# A nanobody against a DUF3601 domain

The target is a DUF3601 domain-containing protein from Alphaproteobacteria. Its binding site joins an N-terminal loop, a strand and the loop after it, and a later loop and helix, mixing aromatic side chains with acidic ones.

Target sequence: MNQAWPATPFAHLVPERNYVVIRAFRDYDGADHPIGESWTFIGSSFLPYDDGLSLFAVIHGQRHQVRMQWRDEEQGPIIDNLSAYLQPKK

Starting nanobody: EVQLVESGGGLVQPGGSLRLSCAASGYIFGIELEGWYRQAPGKGREFVAAINDGGILYYADSVKGRFTISRDNSKNTVYLQMNSLRAEDTAVYYCAARRLSGNPRRYWGQGTQVTVSS

Predicted complex (target, then binder):
Amino acid sequence: MNQAWPATPFAHLVPERNYVVIRAFRDYDGADHPIGESWTFIGSSFLPYDDGLSLFAVIHGQRHQVRMQWRDEEQGPIIDNLSAYLQPKK
Amino acid sequence: EVQLVESGGGLVQPGGSLRLSCAASGYIFGIELEGWYRQAPGKGREFVAAINDGGILYYADSVKGRFTISRDNSKNTVYLQMNSLRAEDTAVYYCAARRLSGNPRRYWGQGTQVTVSS
């Protein structure tokens, strides 16, 4: 499958802008995103079938797909308050 | 606030048809209508059909070929045409929407009852 990821903004995240994690969180795949982690945001996608939000970013020089489920018992609280977790990097 | 109002539910015999509507009103800036979910008594809410911002259609396997989702952006309304209804389609049908800018949020309507009974 080609990795042609969409450059769709999400919340306060704008493609090609830099962000830093200011509150740690764990994504759907169990990966940790610690305070200080730097993102260059690529874009987002949403799959309604499984409430699946993907945030695409360059992290540590590599392209990543950060998956989250938009459900109260999963990553919904993180998604609903995303600016508390990711903020623009000066 | 945005408000989502579903309509078009009712009692129908197996094999019948219904058309649901969901109109968004109030503060609709940044709101994208997603589509439809349903919840039968004692069960969790399940996905039925959706249309994304690029016009791509998604259907649950259980409704493919019988249900059709459409959207009229000029009326801030999404529709679900339900044909060949079966008893297992009995549920409260909820419209969903999301705000994509600022504070992201999912919104749900109050629901409209669909009952398929002979």

Residues are numbered sequentially along each chain, without an antibody numbering scheme. All structures and binding changes here are computed, not measured. Each mutant is made from the incumbent, the best design so far, and compared with it.

## CDR3 and CDR2 around target W70 and P48

After R106M, the binder is predicted to bind more loosely. In CDR3, R106 forms a salt bridge with target D51, packs on target W70 and hydrogen-bonds to its backbone. Methionine keeps the length but lacks the charge and hydrogen-bond donors, and the mutant has no reliable placement on the target.

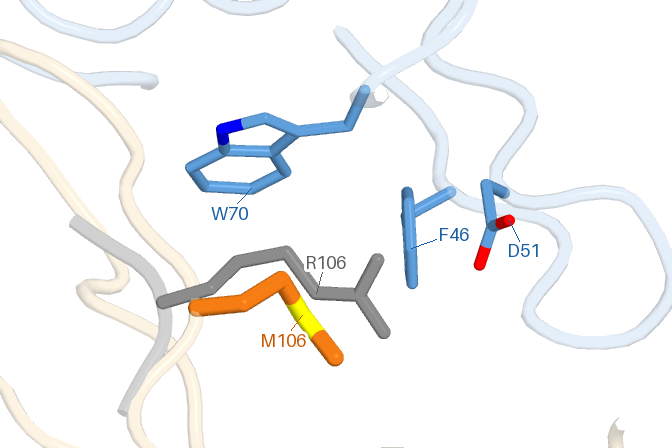
R106M laid onto the earlier pose near target F46, D51 and W70, with the old side chain gray, the new one orange and target residues blue. Throughout, dashed lines are the polar contacts of just the one model drawn; some don't hold up in repeat predictions, and the text doesn't count them.

Y58V lowers the predicted affinity. In CDR2, Y58 lies against target L47 and P48. A short, branched valine probably cannot cover that surface as a ring does, though the mutant's position is too uncertain to tell.

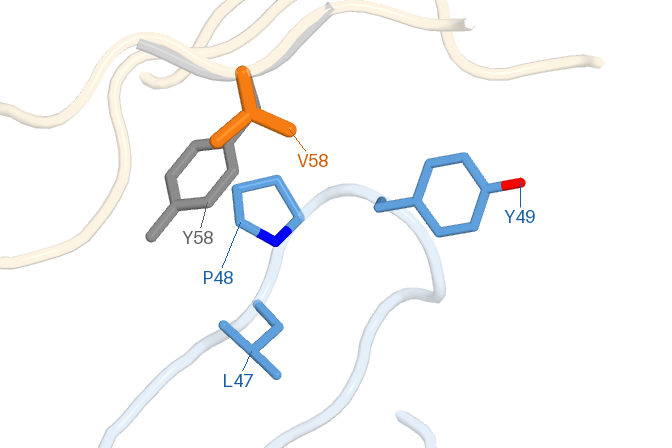
Y58V laid onto the earlier pose near target L47, P48 and Y49.

The Y58F complex is expected to be weaker than the incumbent's. The ring survives and only the hydroxyl goes, yet no dependable pose emerges. Tyrosine's packing on target L47 and P48 does not explain why the hydroxyl should matter.

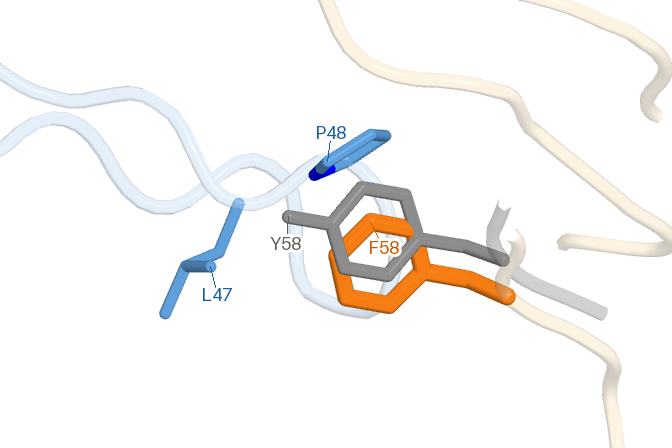
Y58F beside target L47 and P48.

With R106Y, modelled binding loosens. Tyrosine could in principle stack on target W70 and donate a hydrogen bond, but it offers target D51 no positive charge. How this mutant sits is unresolved.

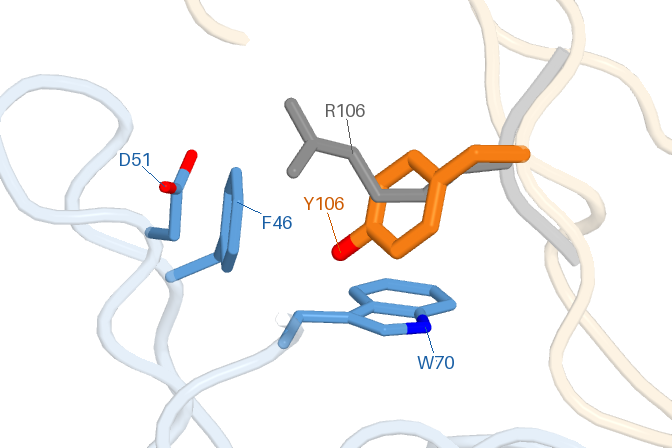
R106Y laid onto the earlier pose near target F46, D51 and W70.

P104N makes the binder less sticky in the prediction. P104, in CDR3, nestles against target F10, A11, W70 and I79. Asparagine is polar and frees the backbone that proline restrains, which may be why the mutant finds no convincing fit.

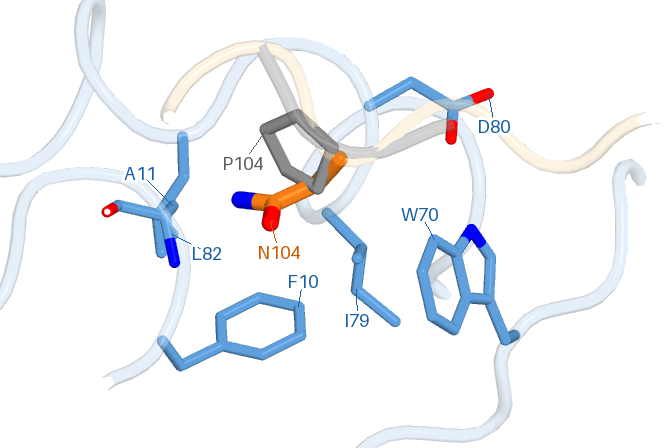
P104N laid onto the earlier pose near target F10, A11, W70, I79, D80 and L82.

The R105L mutant is computed to bind less tightly than the incumbent. R105 in CDR3 only grazes target W70 and D80, and the leucine version cannot be placed reliably. Charge near the acidic D80 might help, but such faint contacts leave the cause open.

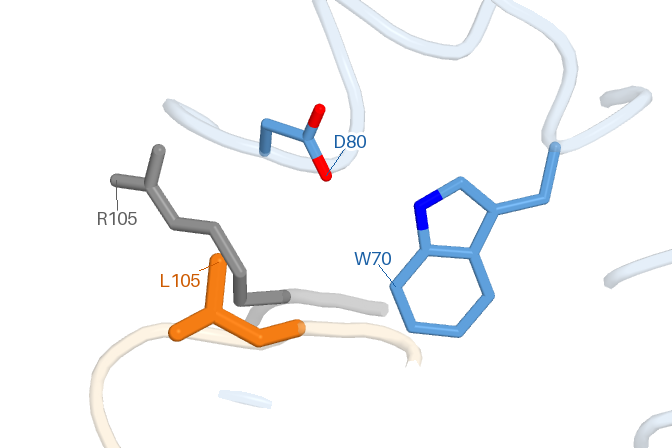
R105L beside target W70 and D80.

After R106W, the binder is expected to hold more loosely, again without a trustworthy pose. Methionine, tyrosine and now tryptophan all fall short, suggesting that packing on target W70 cannot replace arginine's charge and hydrogen bonding.

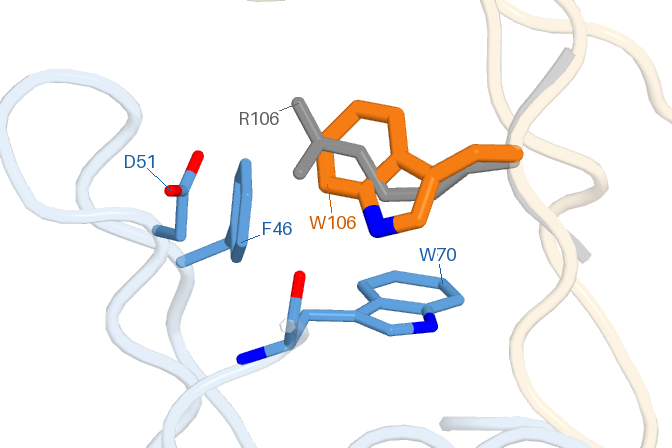
R106W laid onto the earlier pose near target F46, D51 and W70.

## The base of CDR3, facing target F46 and D51

R98Y raises the predicted affinity by a large margin. R98 packs on target F46 and W70; tyrosine keeps both contacts and adds a hydrogen bond to target D51. Its ring plausibly suits the aromatic neighbors while its hydroxyl serves the acid.

The change spreads. Binder L33 in CDR1 now packs on target F46 and P48, and binder L100 on target W70, while binder R106 gives up its salt bridge to D51. The gain may reflect this whole rearrangement, and R98Y joins the incumbent.

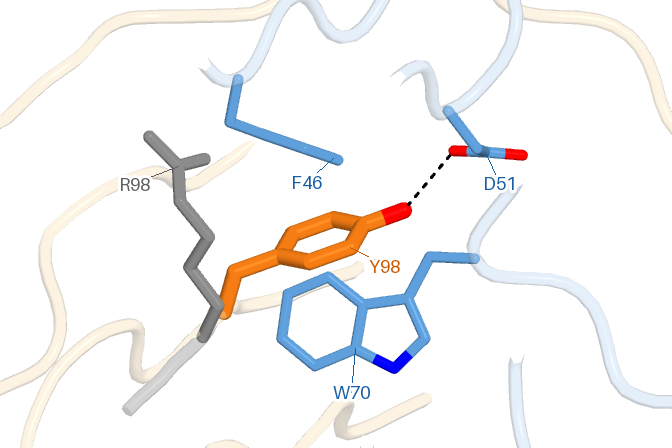
R98Y beside target F46, D51 and W70.

## CDR3 along the target's N-terminal loop

The G102L complex is modelled as weaker than the incumbent's. Glycine and leucine both make a backbone-to-backbone hydrogen bond with target A11, so the added side chain gains no contact. Binder P104 loses touch with target I79, which hints at a shifted loop without establishing the cause.

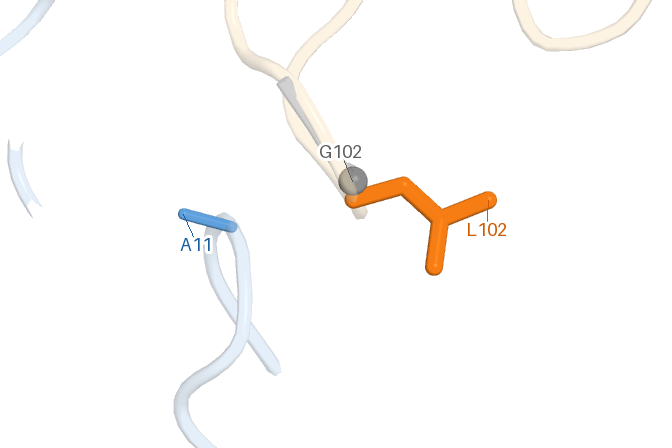
G102L beside target A11.

With L100V, the binder is predicted to bind more loosely. L100 packs on target F10 and W70, and its backbone hydrogen-bonds to that of target A11. Valine keeps F10 and the hydrogen bond but loses W70, apparently for lack of reach.

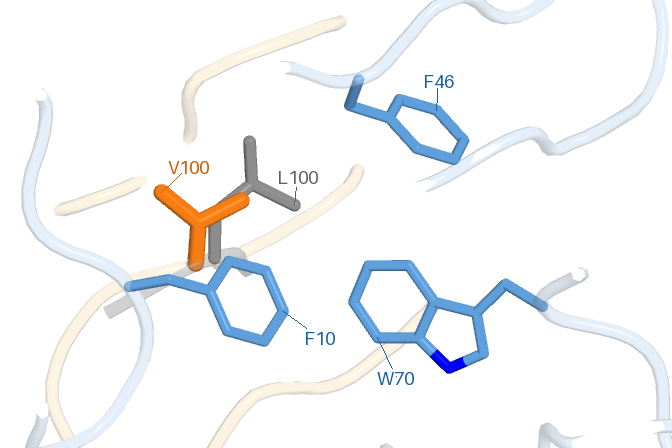
L100V beside target F10, F46 and W70.

L100F makes the binder stickier in the model. Phenylalanine retains leucine's contacts and extends to target F46, so one ring now meets F10, F46 and W70. Fuller packing in this aromatic cluster seems to outweigh the loss of binder P104's contact with target I79. The incumbent now carries R98Y+L100F.

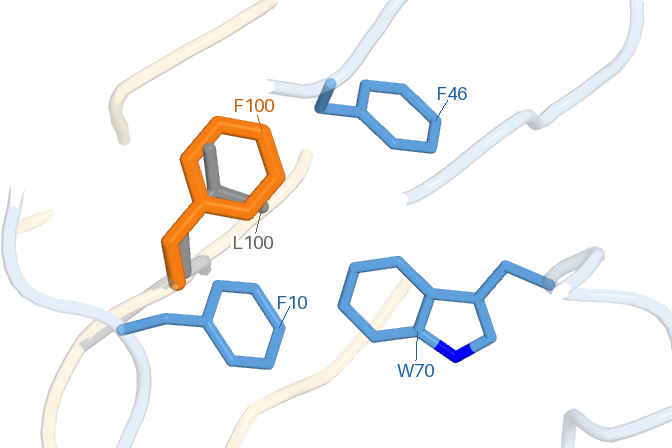
L100F beside target F10, F46 and W70.

The P104Y mutant is expected to bind about as tightly as the incumbent. Tyrosine keeps proline's packing on target F10, A11 and W70, adds I79 and D80, and hydrogen-bonds to the target backbone at I79, D80 and L82. These gains may only repay the loss of proline's rigidity, and P104 stays.

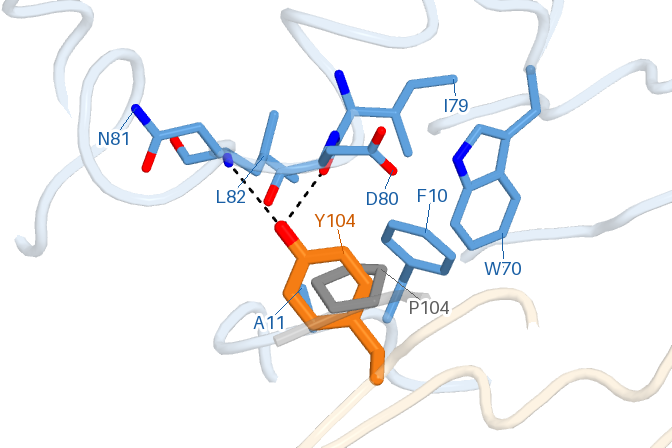
P104Y beside target F10, A11, W70, I79, D80, N81 and L82.

After P104L, predicted binding is far looser. Leucine touches everything proline does, plus target I79, so the contacts alone do not account for the drop. It may give up proline's shaping of the loop without tyrosine's compensating hydrogen bonds.

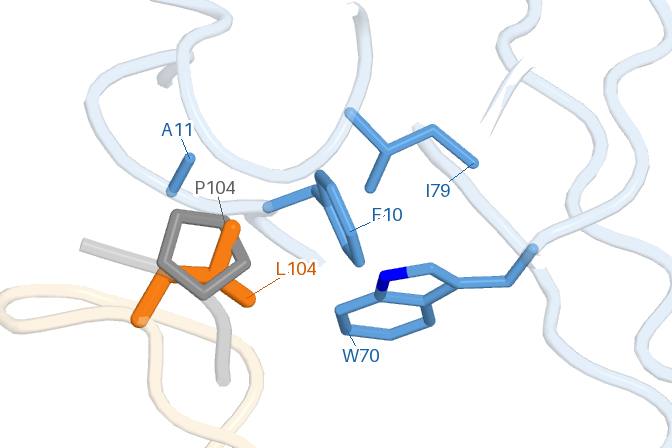
P104L beside target F10, A11, W70 and I79.

F100I sharply reduces the computed affinity. Isoleucine holds on to target F10, W70 and the A11 backbone but lets go of F46. Like valine, it branches close to the backbone and probably fills the cluster less well than a flat ring.

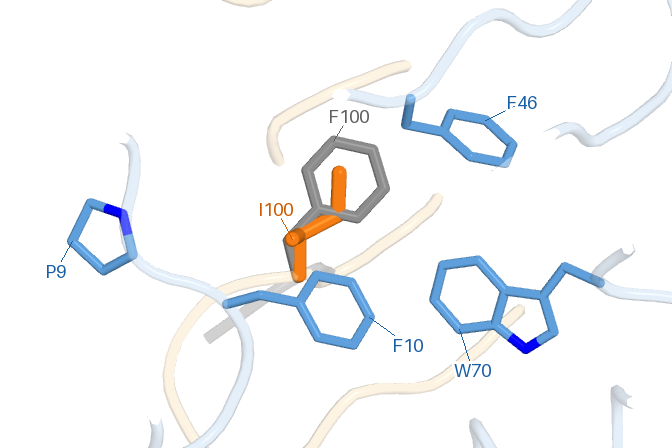
F100I beside target P9, F10, F46 and W70.

The P104F complex is predicted to be much weaker than the incumbent's. Phenylalanine adds packing on target I79 and D80, as tyrosine does, but makes none of its hydrogen bonds. Binder R106 also loses a salt bridge that it now makes with target D72. The comparison suggests that the hydroxyl is what makes a large ring tolerable here.

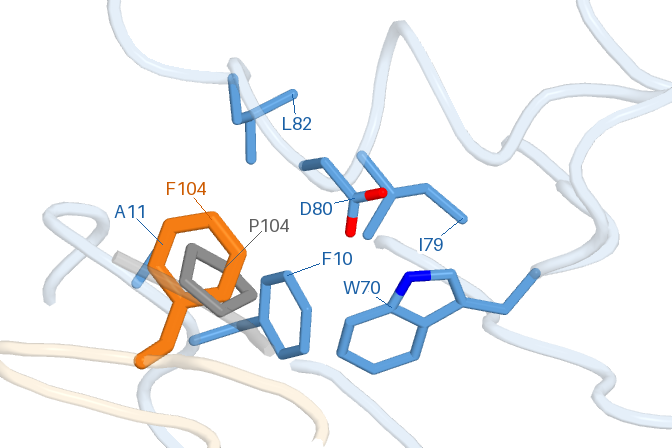
P104F beside target F10, A11, W70, I79, D80 and L82.

With R99S, the binder is expected to bind much as before. Arginine and serine alike only brush target W70, so this CDR3 side chain seems to contribute little. The incumbent keeps R99.

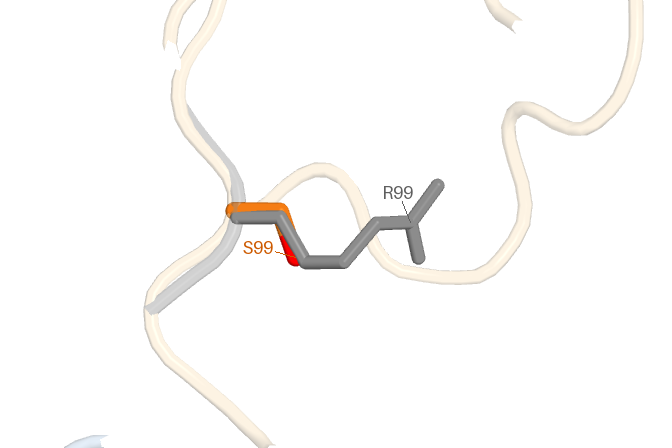
R99S, with no target residue close enough to be drawn.

S101L strengthens the modelled binding. Serine makes only a glancing contact with target A11, whereas leucine packs on target P9. A longer nonpolar side chain suits proline's hydrocarbon ring and probably extends the buried surface along this loop. S101L is carried forward.

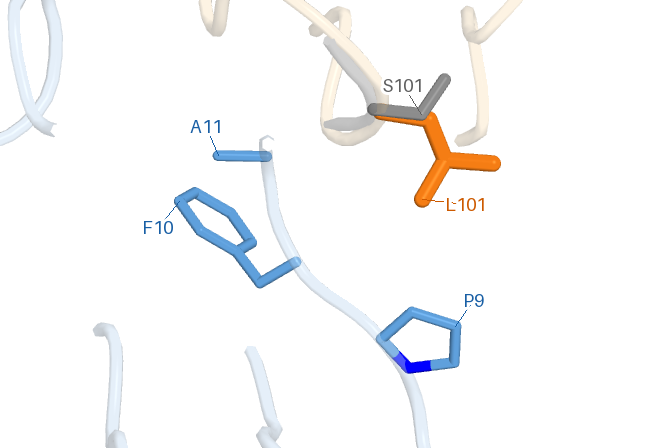
S101L beside target P9, F10 and A11.

The G102H mutant is computed to bind about as tightly as the incumbent. The backbone hydrogen bond to target A11 persists, and histidine adds no contact. A large side chain can evidently fit here, so bulk alone is unlikely to explain leucine's earlier result. G102 stays.

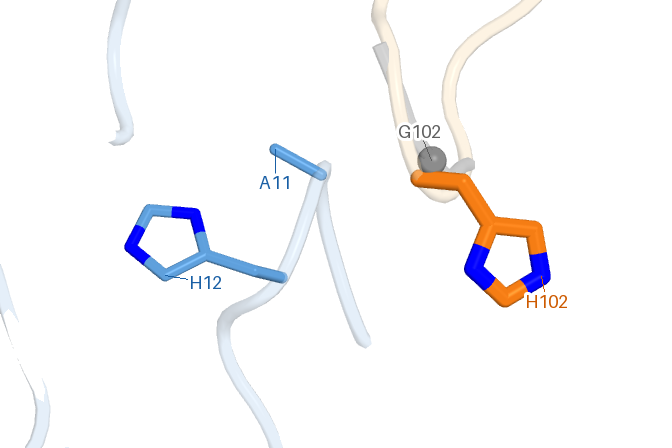
G102H beside target A11 and H12.

## The whole interface

The best design is R98Y+L100F+S101L. It is predicted to bind far more tightly than the starting nanobody, and its interface is modelled with confidence.

Final sequence: EVQLVESGGGLVQPGGSLRLSCAASGYIFGIELEGWYRQAPGKGREFVAAINDGGILYYADSVKGRFTISRDNSKNTVYLQMNSLRAEDTAVYYCAAYRFLGNPRRYWGQGTQVTVSS

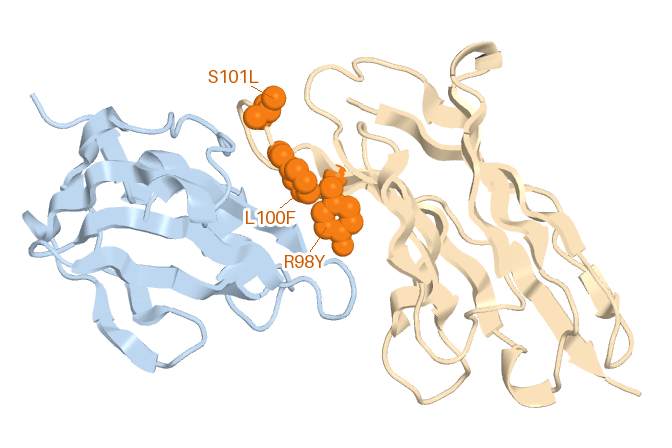
The final complex, with the target pale blue, the binder pale orange and the side chains that differ from the start as orange spheres.

The predictions favor a CDR3 that fills the target's aromatic cluster of F10, F46 and W70. Binder position 98 does best with tyrosine, which pairs ring packing with a hydrogen bond to target D51. Position 100 favors phenylalanine, and position 101 a nonpolar leucine against target P9. The backbones of binder residues 100 and 102 hydrogen-bond to target A11.

Around that core, the predictions favor keeping proline at 104, where only tyrosine matches it among the replacements tried. They also favor arginine at 106, which ends up holding target W70 and forming salt bridges with D72 and D80. Binder Y58 is worth keeping over target P48 and Y49, a patch it shares with binder L33, F47 and A50, while framework Y37 hydrogen-bonds to target D51. Of these supporting residues, only Y58 is tested by mutation.

The changes to avoid, on these predictions, are valine or isoleucine at 100, leucine at 102, and asparagine, leucine or phenylalanine at 104. The same goes for hydrophobic replacements of R105 or R106 and for valine or phenylalanine at 58, although those are tried only in the starting design and yield uncertain poses.